# Mutations in a minibinder against a Haliea A/B barrel protein

The target is the stress-response A/B barrel domain-containing protein from Haliea.

Target sequence: MSICETLQIHLKPGADAAQADAAIRSQLAGTTGLQSWHVGLNLEGCWGAGQLTVDLLREADSADRPIDFSGVPGFERTDGVQYQTIEQGLREPDIQGGIWRTLMLQIRDGAAAEEVAKFEQETLGMPRYMRGIRNWRLGRVTSPGTHWTHVWQQEYTTINDLMGEYLLHPYHWGWVDRRFDPEFPEVWVVDTGLCHAFCPLESTIVGRD

Starting binder sequence: MKILKKEPTIAKRGRKLYEILLIEVDVDLTEEQYEKLKKLAEESGNLYVFPTDEPGKYTIIQFNPIDLSKLEN

The two are predicted to dock like this:
């Protein structure tokens, strides 16, 4: 059984992110118990995120041991989760190059289960309307020691499909965004503290598990 | 043309409110007709036309901004 893991790598102020990127890649290439991995330098416009995004597909018998990145130049901390995919879709299963986007979010403690289910279904409905979402997955966090409850990830072929169509689409505004807005308390299910990260996609990550 | 879905909602961006109506339609459009419809919708200022993931099915989104800046003058 494979375990999905996504990590934000936070570096000390002034650290060389390209040097850290190279070091992380070298370390992962030598790490046993990984079925696959992806590393990307986070682009301008991320918030609540580190300088790099790391995605791992781990063998279950090794997944309970954290990977120690303390030897990476400039390393400060990780902010990451292991998760189980609720649902995923593949419109373009062999992307070579593009944008990998990760949203980590927390369902707030008082949210009704029915409203959480609606949030999940409305989120999974986005690819029907935003065709720039080439591949996607929504996961529930399974690892302890984190406040994150969900991971929403997408693959795009261009940055404008994310920064233009996805973020500005009226379906996103009308059915999804209200779940994140405390001025809609009857429908507010998501805490406003988010991790919004995006980085270059080297090759398709979704659907490897 | 058939109307497949009609859903109203309210959205907010910062201090701006929007009434949104999402309409899904099943209609045979050539690519030229689609581009013309998209252009006409853009000229209206409050209609947006998007293809869906199914051929022949399109989303028409009408939204009406409620401009609260007039209350702040």
């Amino acid at each position: 059984m494979s375990i999905c893991e996504t990590l934000q790598i936070h570096l000390k102020p002034g650290a060389d992110a390209a040097q850290a990127d190279a070091a992380i890649r070298s370390q992962l290439a030598g790490t046993t118990g990984l079925q696959s991995w992806h590393v990307g330098l986070n682009l301008e416009g991320c918030w609540g995120a580190g300088q790099l995004t790391v995605d791992l597909l781990r063998e279950a018998d090794s997944a309970d041991r954290p990977i120690d990145f303390s030897g990476v130049p400039g390393f400060e901390r990780t902010d990451g989760v292991q998760y189980q995919t609720i649902e995923q879709g593949l419109r373009e299963p062999d992307i070579q190059g593009g944008i990998w986007r990760t949203l980590m979010l927390q369902i707030r403690d008082g949210a009704a289960a029915e409203e959480v289910a609606k949030f999940e279904q409305e989120t999974l409905g986005m690819p029907r309307y935003m065709r720039g979402i080439r591949n996607w997955r929504l996961g529930r966090v399974t690892s302890p020691g984190t406040h994150w409850t969900h991971v929403w990830q997408q693959e795009y072929t261009t940055i404008n499909d994310l920064m233009g169509e996805y973020l500005l689409h009226p379906y996103h505004w009308g059915w999804v965004d209200r779940r994140f807005d405390p001025e809609f308390p009857e429908v507010w299910v998501v805490d406003t503290g988010l991790c919004h990260a995006f980085c270059p996609l080297e090759s398709t990550i979704v659907g490897r598990d | 043309m058939k109307i497949l879905k009609k859903e109203p909602t309210i959205a907010k961006r910062g201090r701006k409110l929007y009434e949104i109506l999402l309409i899904e339609v099943d209609v045979d459009l050539t690519e030229e007709q689609y581009e013309k419809l998209k252009k006409l919708a853009e000229e209206s200022g409050n209609l947006y036309v998007f293809p869906t993931d199914e051929p022949g099915k399109y989303t028409i989104i009408q939204f009406n901004p409620i401009d609260l800046s007039k209350l702040e003058n």

All structures and binding outcomes here are computed predictions, not experimental measurements.

## 1. A11L

Binder residue A11, on strand 1, rests against target W173. With A11L, the candidate comes out behind the starting design in the prediction, so that design remains the reference. The modelled complex is too uncertain to assign contacts, but leucine may need more room than this site offers.

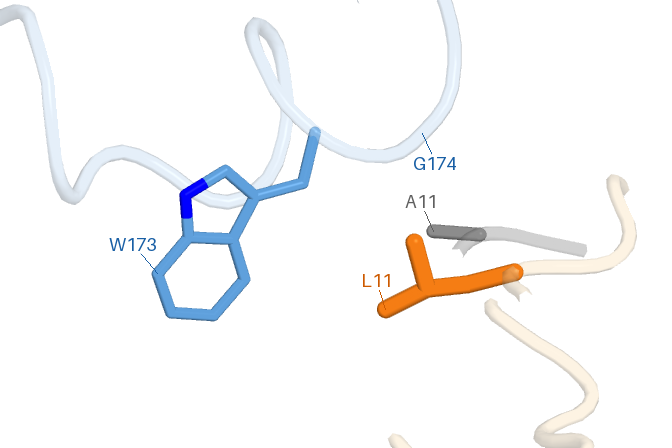
A11L near target W173 and G174, with the old side chain in gray, the new one in orange and target residues in blue. Each close-up shows one of several predicted models, with close polar atoms joined by dashes; only those that persist from model to model count as bonds in the text.

## 2. K12E and L22F

Binder K12, on strand 1, forms salt bridges with target D181 and E183 and lies against E183 and F184. Binder L22, on strand 2, contacts target Y129, Y171 and W175. Together, K12E and L22F fall behind the reference in the prediction. No reliable binding geometry emerges. Charge repulsion at the acidic loop is a plausible cause, though crowding by phenylalanine could also contribute.

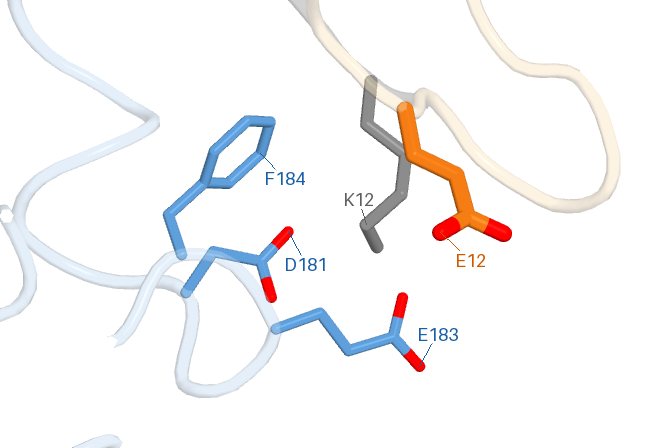
K12E laid onto the reference's pose, beside target D181, E183 and F184.

## 3. T9V and P51V

On binder strand 1, T9 touches target G174 and W175 and hydrogen-bonds to R178 and the G174 backbone. Binder P51, on strand 3, contacts target R131. The candidate carrying T9V and P51V comes out ahead in the prediction and becomes the reference.

V9 packs against target G174, W175 and R178, while V51 only grazes target R128 and R131. Binder E54 gains packing against target R128, and binder E24 loses its hydrogen bond to target Y129. Valine resembles threonine in shape, so nonpolar packing may compensate for the missing hydroxyl, but either mutation could account for the gain.

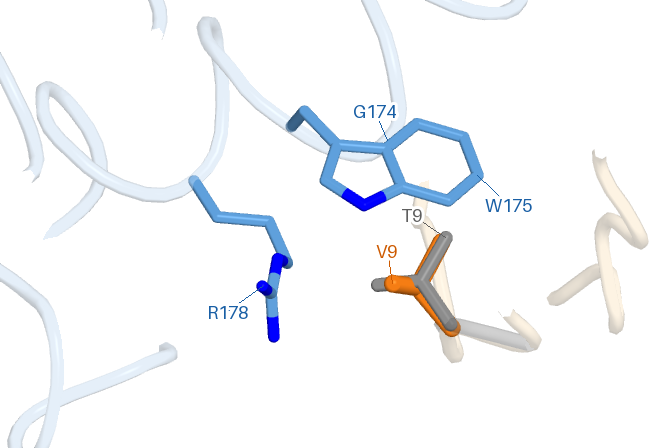
T9V with target G174, W175 and R178.

## 4. I20R and E24Q

On binder strand 2, I20 lies against target W175 and E24 forms a salt bridge with target R128. Combining I20R with E24Q puts the candidate far behind in the prediction. Its placement on the target is uncertain. Adding charge at a hydrophobic contact and neutralizing a salt-bridge partner could each be costly.

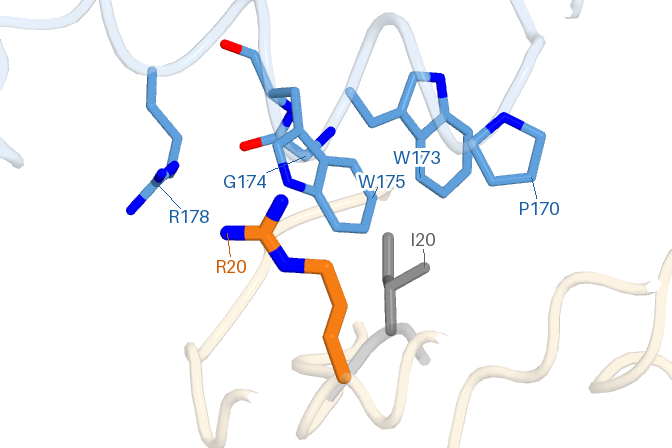
I20R superimposed on the reference's pose, with target P170, W173, G174, W175 and R178.

## 5. E24V

E24V alone replaces the binder glutamate paired with target R128. The prediction places this candidate far behind the reference. No dependable contacts can be read from the model, but valine is short and uncharged, so loss of the salt bridge is the likely cause.

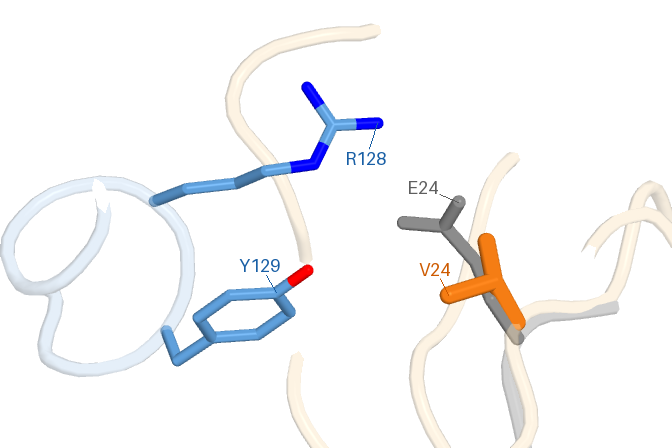
E24V beside target R128 and Y129.

## 6. E24F and F50Y

Binder E24 pairs with target R128, and binder F50, on strand 3, touches target H169. With E24F and F50Y, the candidate finishes far behind in the prediction. The binding mode is unresolved. Removing the carboxylate could suffice to explain this, as with E24V, leaving the effect of the added tyrosine hydroxyl unknown.

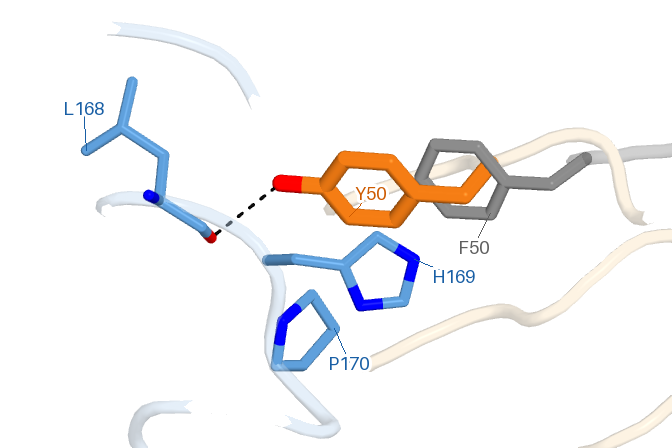
F50Y with target L168, H169 and P170.

## 7. V9Y and A11V

V9Y and A11V alter binder strand 1, where V9 contacts target G174, W175 and R178, and A11 meets target W173. This pair comes out far behind in the prediction. The binder cannot be placed reliably. Both side chains grow and may hold the strand away from the target helix, although their effects are not separated.

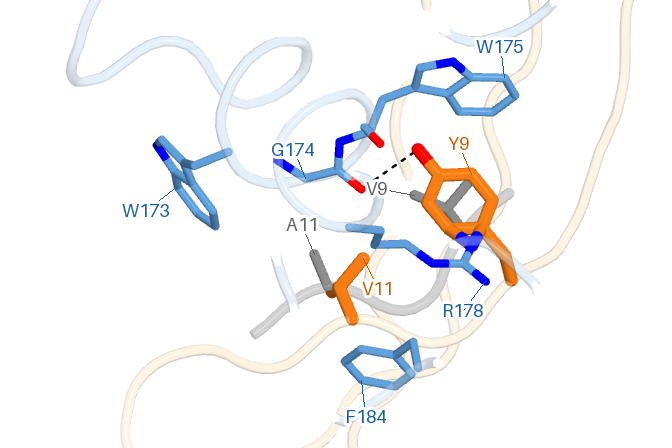
V9Y and A11V with target W173, G174, W175, R178 and F184.

## 8. I61L

Binder I61, on strand 4, sits against target P170. The I61L candidate trails the reference in the prediction. Leucine keeps the proline contact, while binder E54 loses its packing against target R128. The different branching may alter the fit, but the contacts offer no clear explanation.

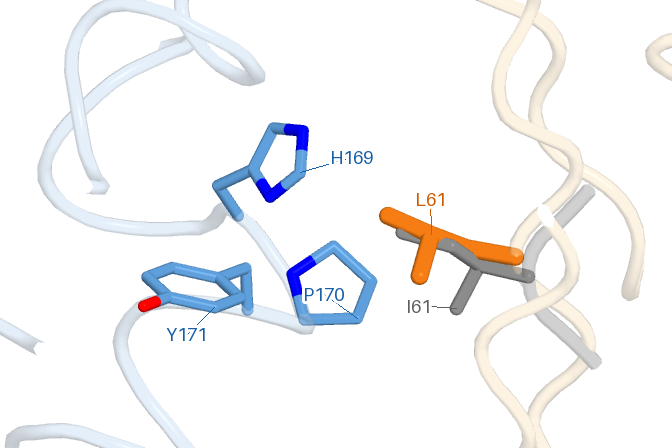
I61L near target H169, P170 and Y171.

## 9. K12Y

K12Y replaces the binder lysine that forms salt bridges with target D181 and E183 and leans on E183 and F184. In the prediction, the candidate lands behind the reference. Its interface is poorly defined. Tyrosine could cover an aromatic surface but carries no positive charge, so this result, like the K12E candidate, suggests that the acidic loop favors a cation.

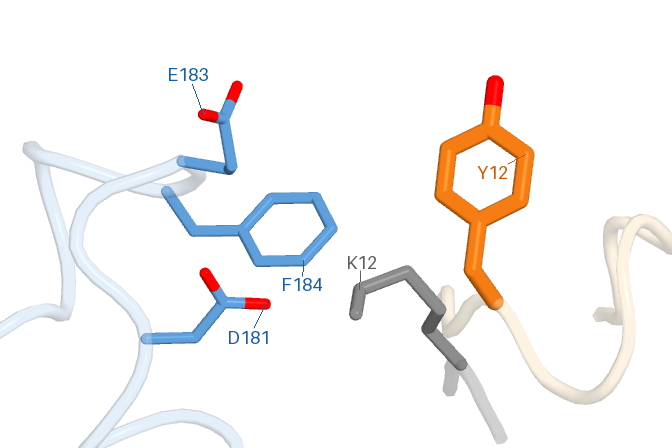
K12Y with target D181, E183 and F184.

## 10. T59A

On binder strand 4, T59 contacts target Y129. T59A moves the candidate ahead in the prediction and is carried forward in the new reference.

Alanine still touches target Y129, which also regains its hydrogen bond with binder E24 and gains packing from binder F50. Binder Y48 now meets target P170. On strand 1, binder E7 loses its hydrogen bond to target W175, and binder V9 and K12 lose packing against target G174 and E183, respectively. The smaller side chain may let the sheet settle more closely around the target tyrosine, outweighing those losses.

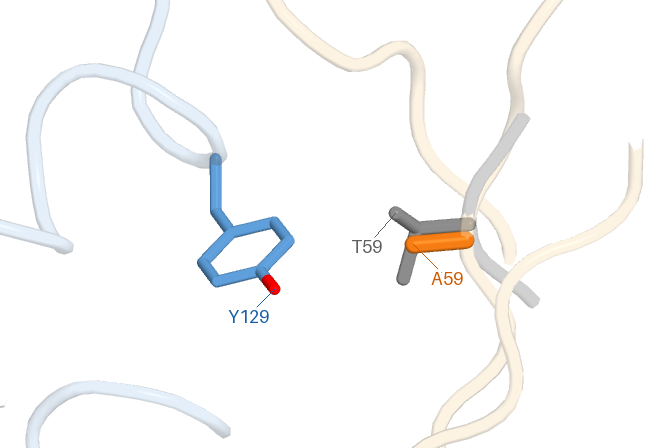
T59A beside target Y129.

## 11. E54W

Binder loop residue E54 lies against target R128 and forms a salt bridge with it. E54W leaves the candidate behind the new reference in the prediction. Tryptophan retains the packing without the salt bridge. Binder D53 loses packing against the same arginine, while binder K6 gains contact with target W175. Aromatic contact appears to be an incomplete substitute for charge pairing here.

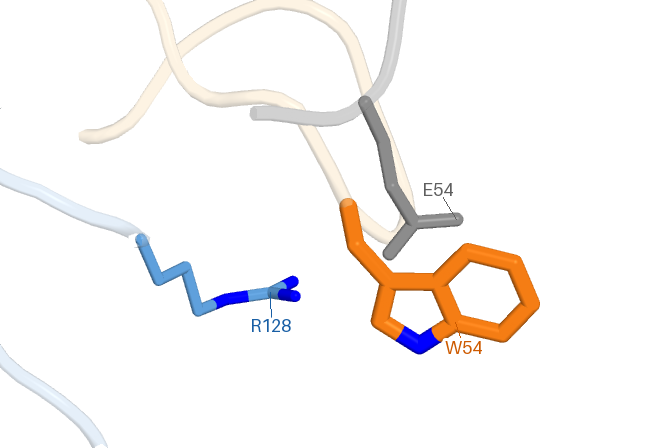
E54W next to target R128.

## 12. E54K

E54K puts lysine in place of the same binder glutamate, a salt-bridge partner of target R128. The candidate comes out far behind in the prediction. Lysine makes only glancing contact with the arginine, and binder D53 loses its salt bridge to target R91. Repulsion from this basic patch would explain why reversing the charge costs more than removing it with tryptophan.

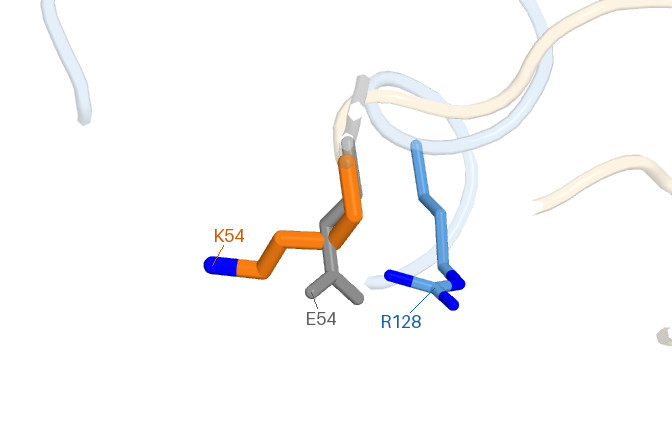
E54K next to target R128.

## 13. F50Y and D53Q

Binder F50 touches target Y129 and H169. Binder loop residue D53 forms salt bridges with target R91 and R128, and also meets R128 through packing and a backbone-to-backbone hydrogen bond. F50Y with D53Q falls far behind in the prediction.

Y50 contacts target H169 and P170 but no longer Y129. Q53 keeps the backbone bond and packing, but a hydrogen bond to target R91 replaces the salt bridges. Binder V9 and K12 regain packing against target G174 and E183, respectively. The lost charge is a likely cause, though neither mutation is tested alone.

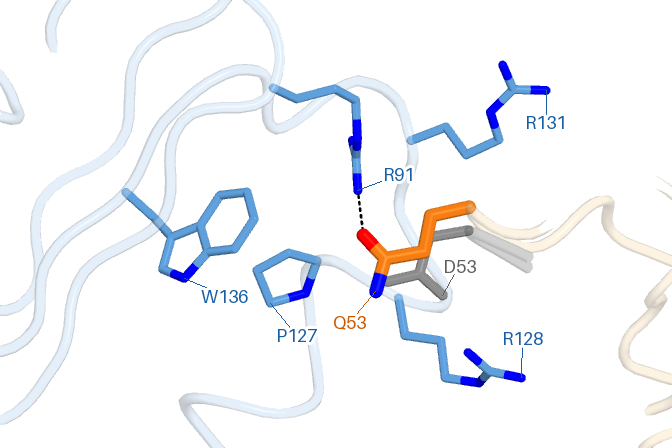
D53Q with target R91, P127, R128, R131 and W136.

## 14. L17A and E24I

On binder strand 2, L17 has no consistent target contact, whereas E24 forms a salt bridge with target R128 and both touches and hydrogen-bonds to target Y129. The prediction puts L17A with E24I far behind the reference. A17 likewise lacks a stable contact, I24 keeps only the tyrosine packing, and binder D53 loses its salt bridge to target R91. This again suggests a need for the glutamate, although L17A may contribute.

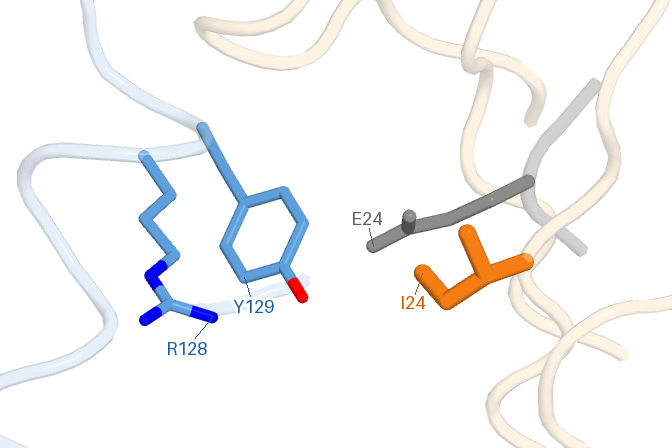
E24I beside target R128 and Y129.

## 15. P8A and A11G

On binder strand 1, P8 makes no persistent target contact, and A11 now only brushes target F184. With P8A and A11G, the candidate comes out ahead in the prediction and becomes the reference. A8 and G11 make marginal contact with target W175 and F184, respectively, and binder I10 gains packing against target F184. Removing proline and introducing glycine could each free the backbone to adjust, so neither earns the credit alone.

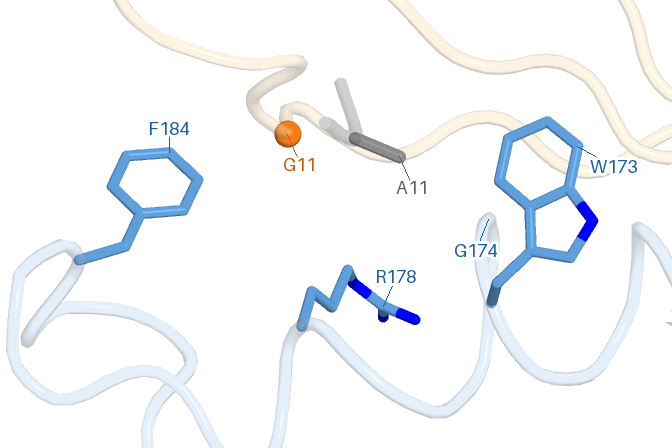
A11G with target W173, G174, R178 and F184.

## Final design and target preferences

Candidate 15 is the best design overall, carrying P8A, T9V, A11G, P51V and T59A. It comes out far ahead of the starting design in the prediction, with a confidently modelled interface.

Final binder sequence: MKILKKEAVIGKRGRKLYEILLIEVDVDLTEEQYEKLKKLAEESGNLYVFVTDEPGKYAIIQFNPIDLSKLEN

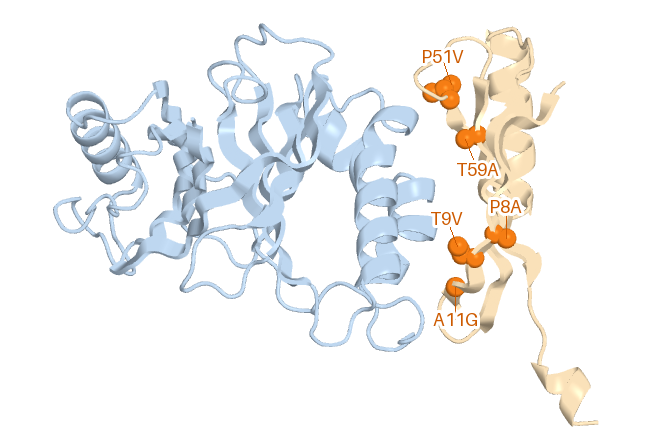
The final complex, with the target in pale blue, the binder in pale orange and side chains that differ from the start as orange spheres.

The predictions favor a hydrophobic center flanked by complementary charges. Acidic side chains at binder positions 24, 53 and 54 pair with target R128, and binder D53 also reaches target R91. Lysine at binder position 12 matches target D181 and E183.

In the center, aliphatic binder residues V9, I20 and L22 cover target W175, and binder L22 and I61 meet target Y171. Binder aromatics Y48, F50 and F63 spread across target Y129, H169, P170, Y171, W173 and G174, while binder I10 and L17 contact target F184. Several of these roles rest on modelled contacts alone.

Alanine is favored over threonine at binder position 59, and isoleucine over leucine at 61. Compact residues also appear to suit positions 9 and 11, though much of that evidence comes from paired mutations. The predictions argue against adding bulk at those two positions and against removing or reversing the charges at 12, 24, 54 and probably 53.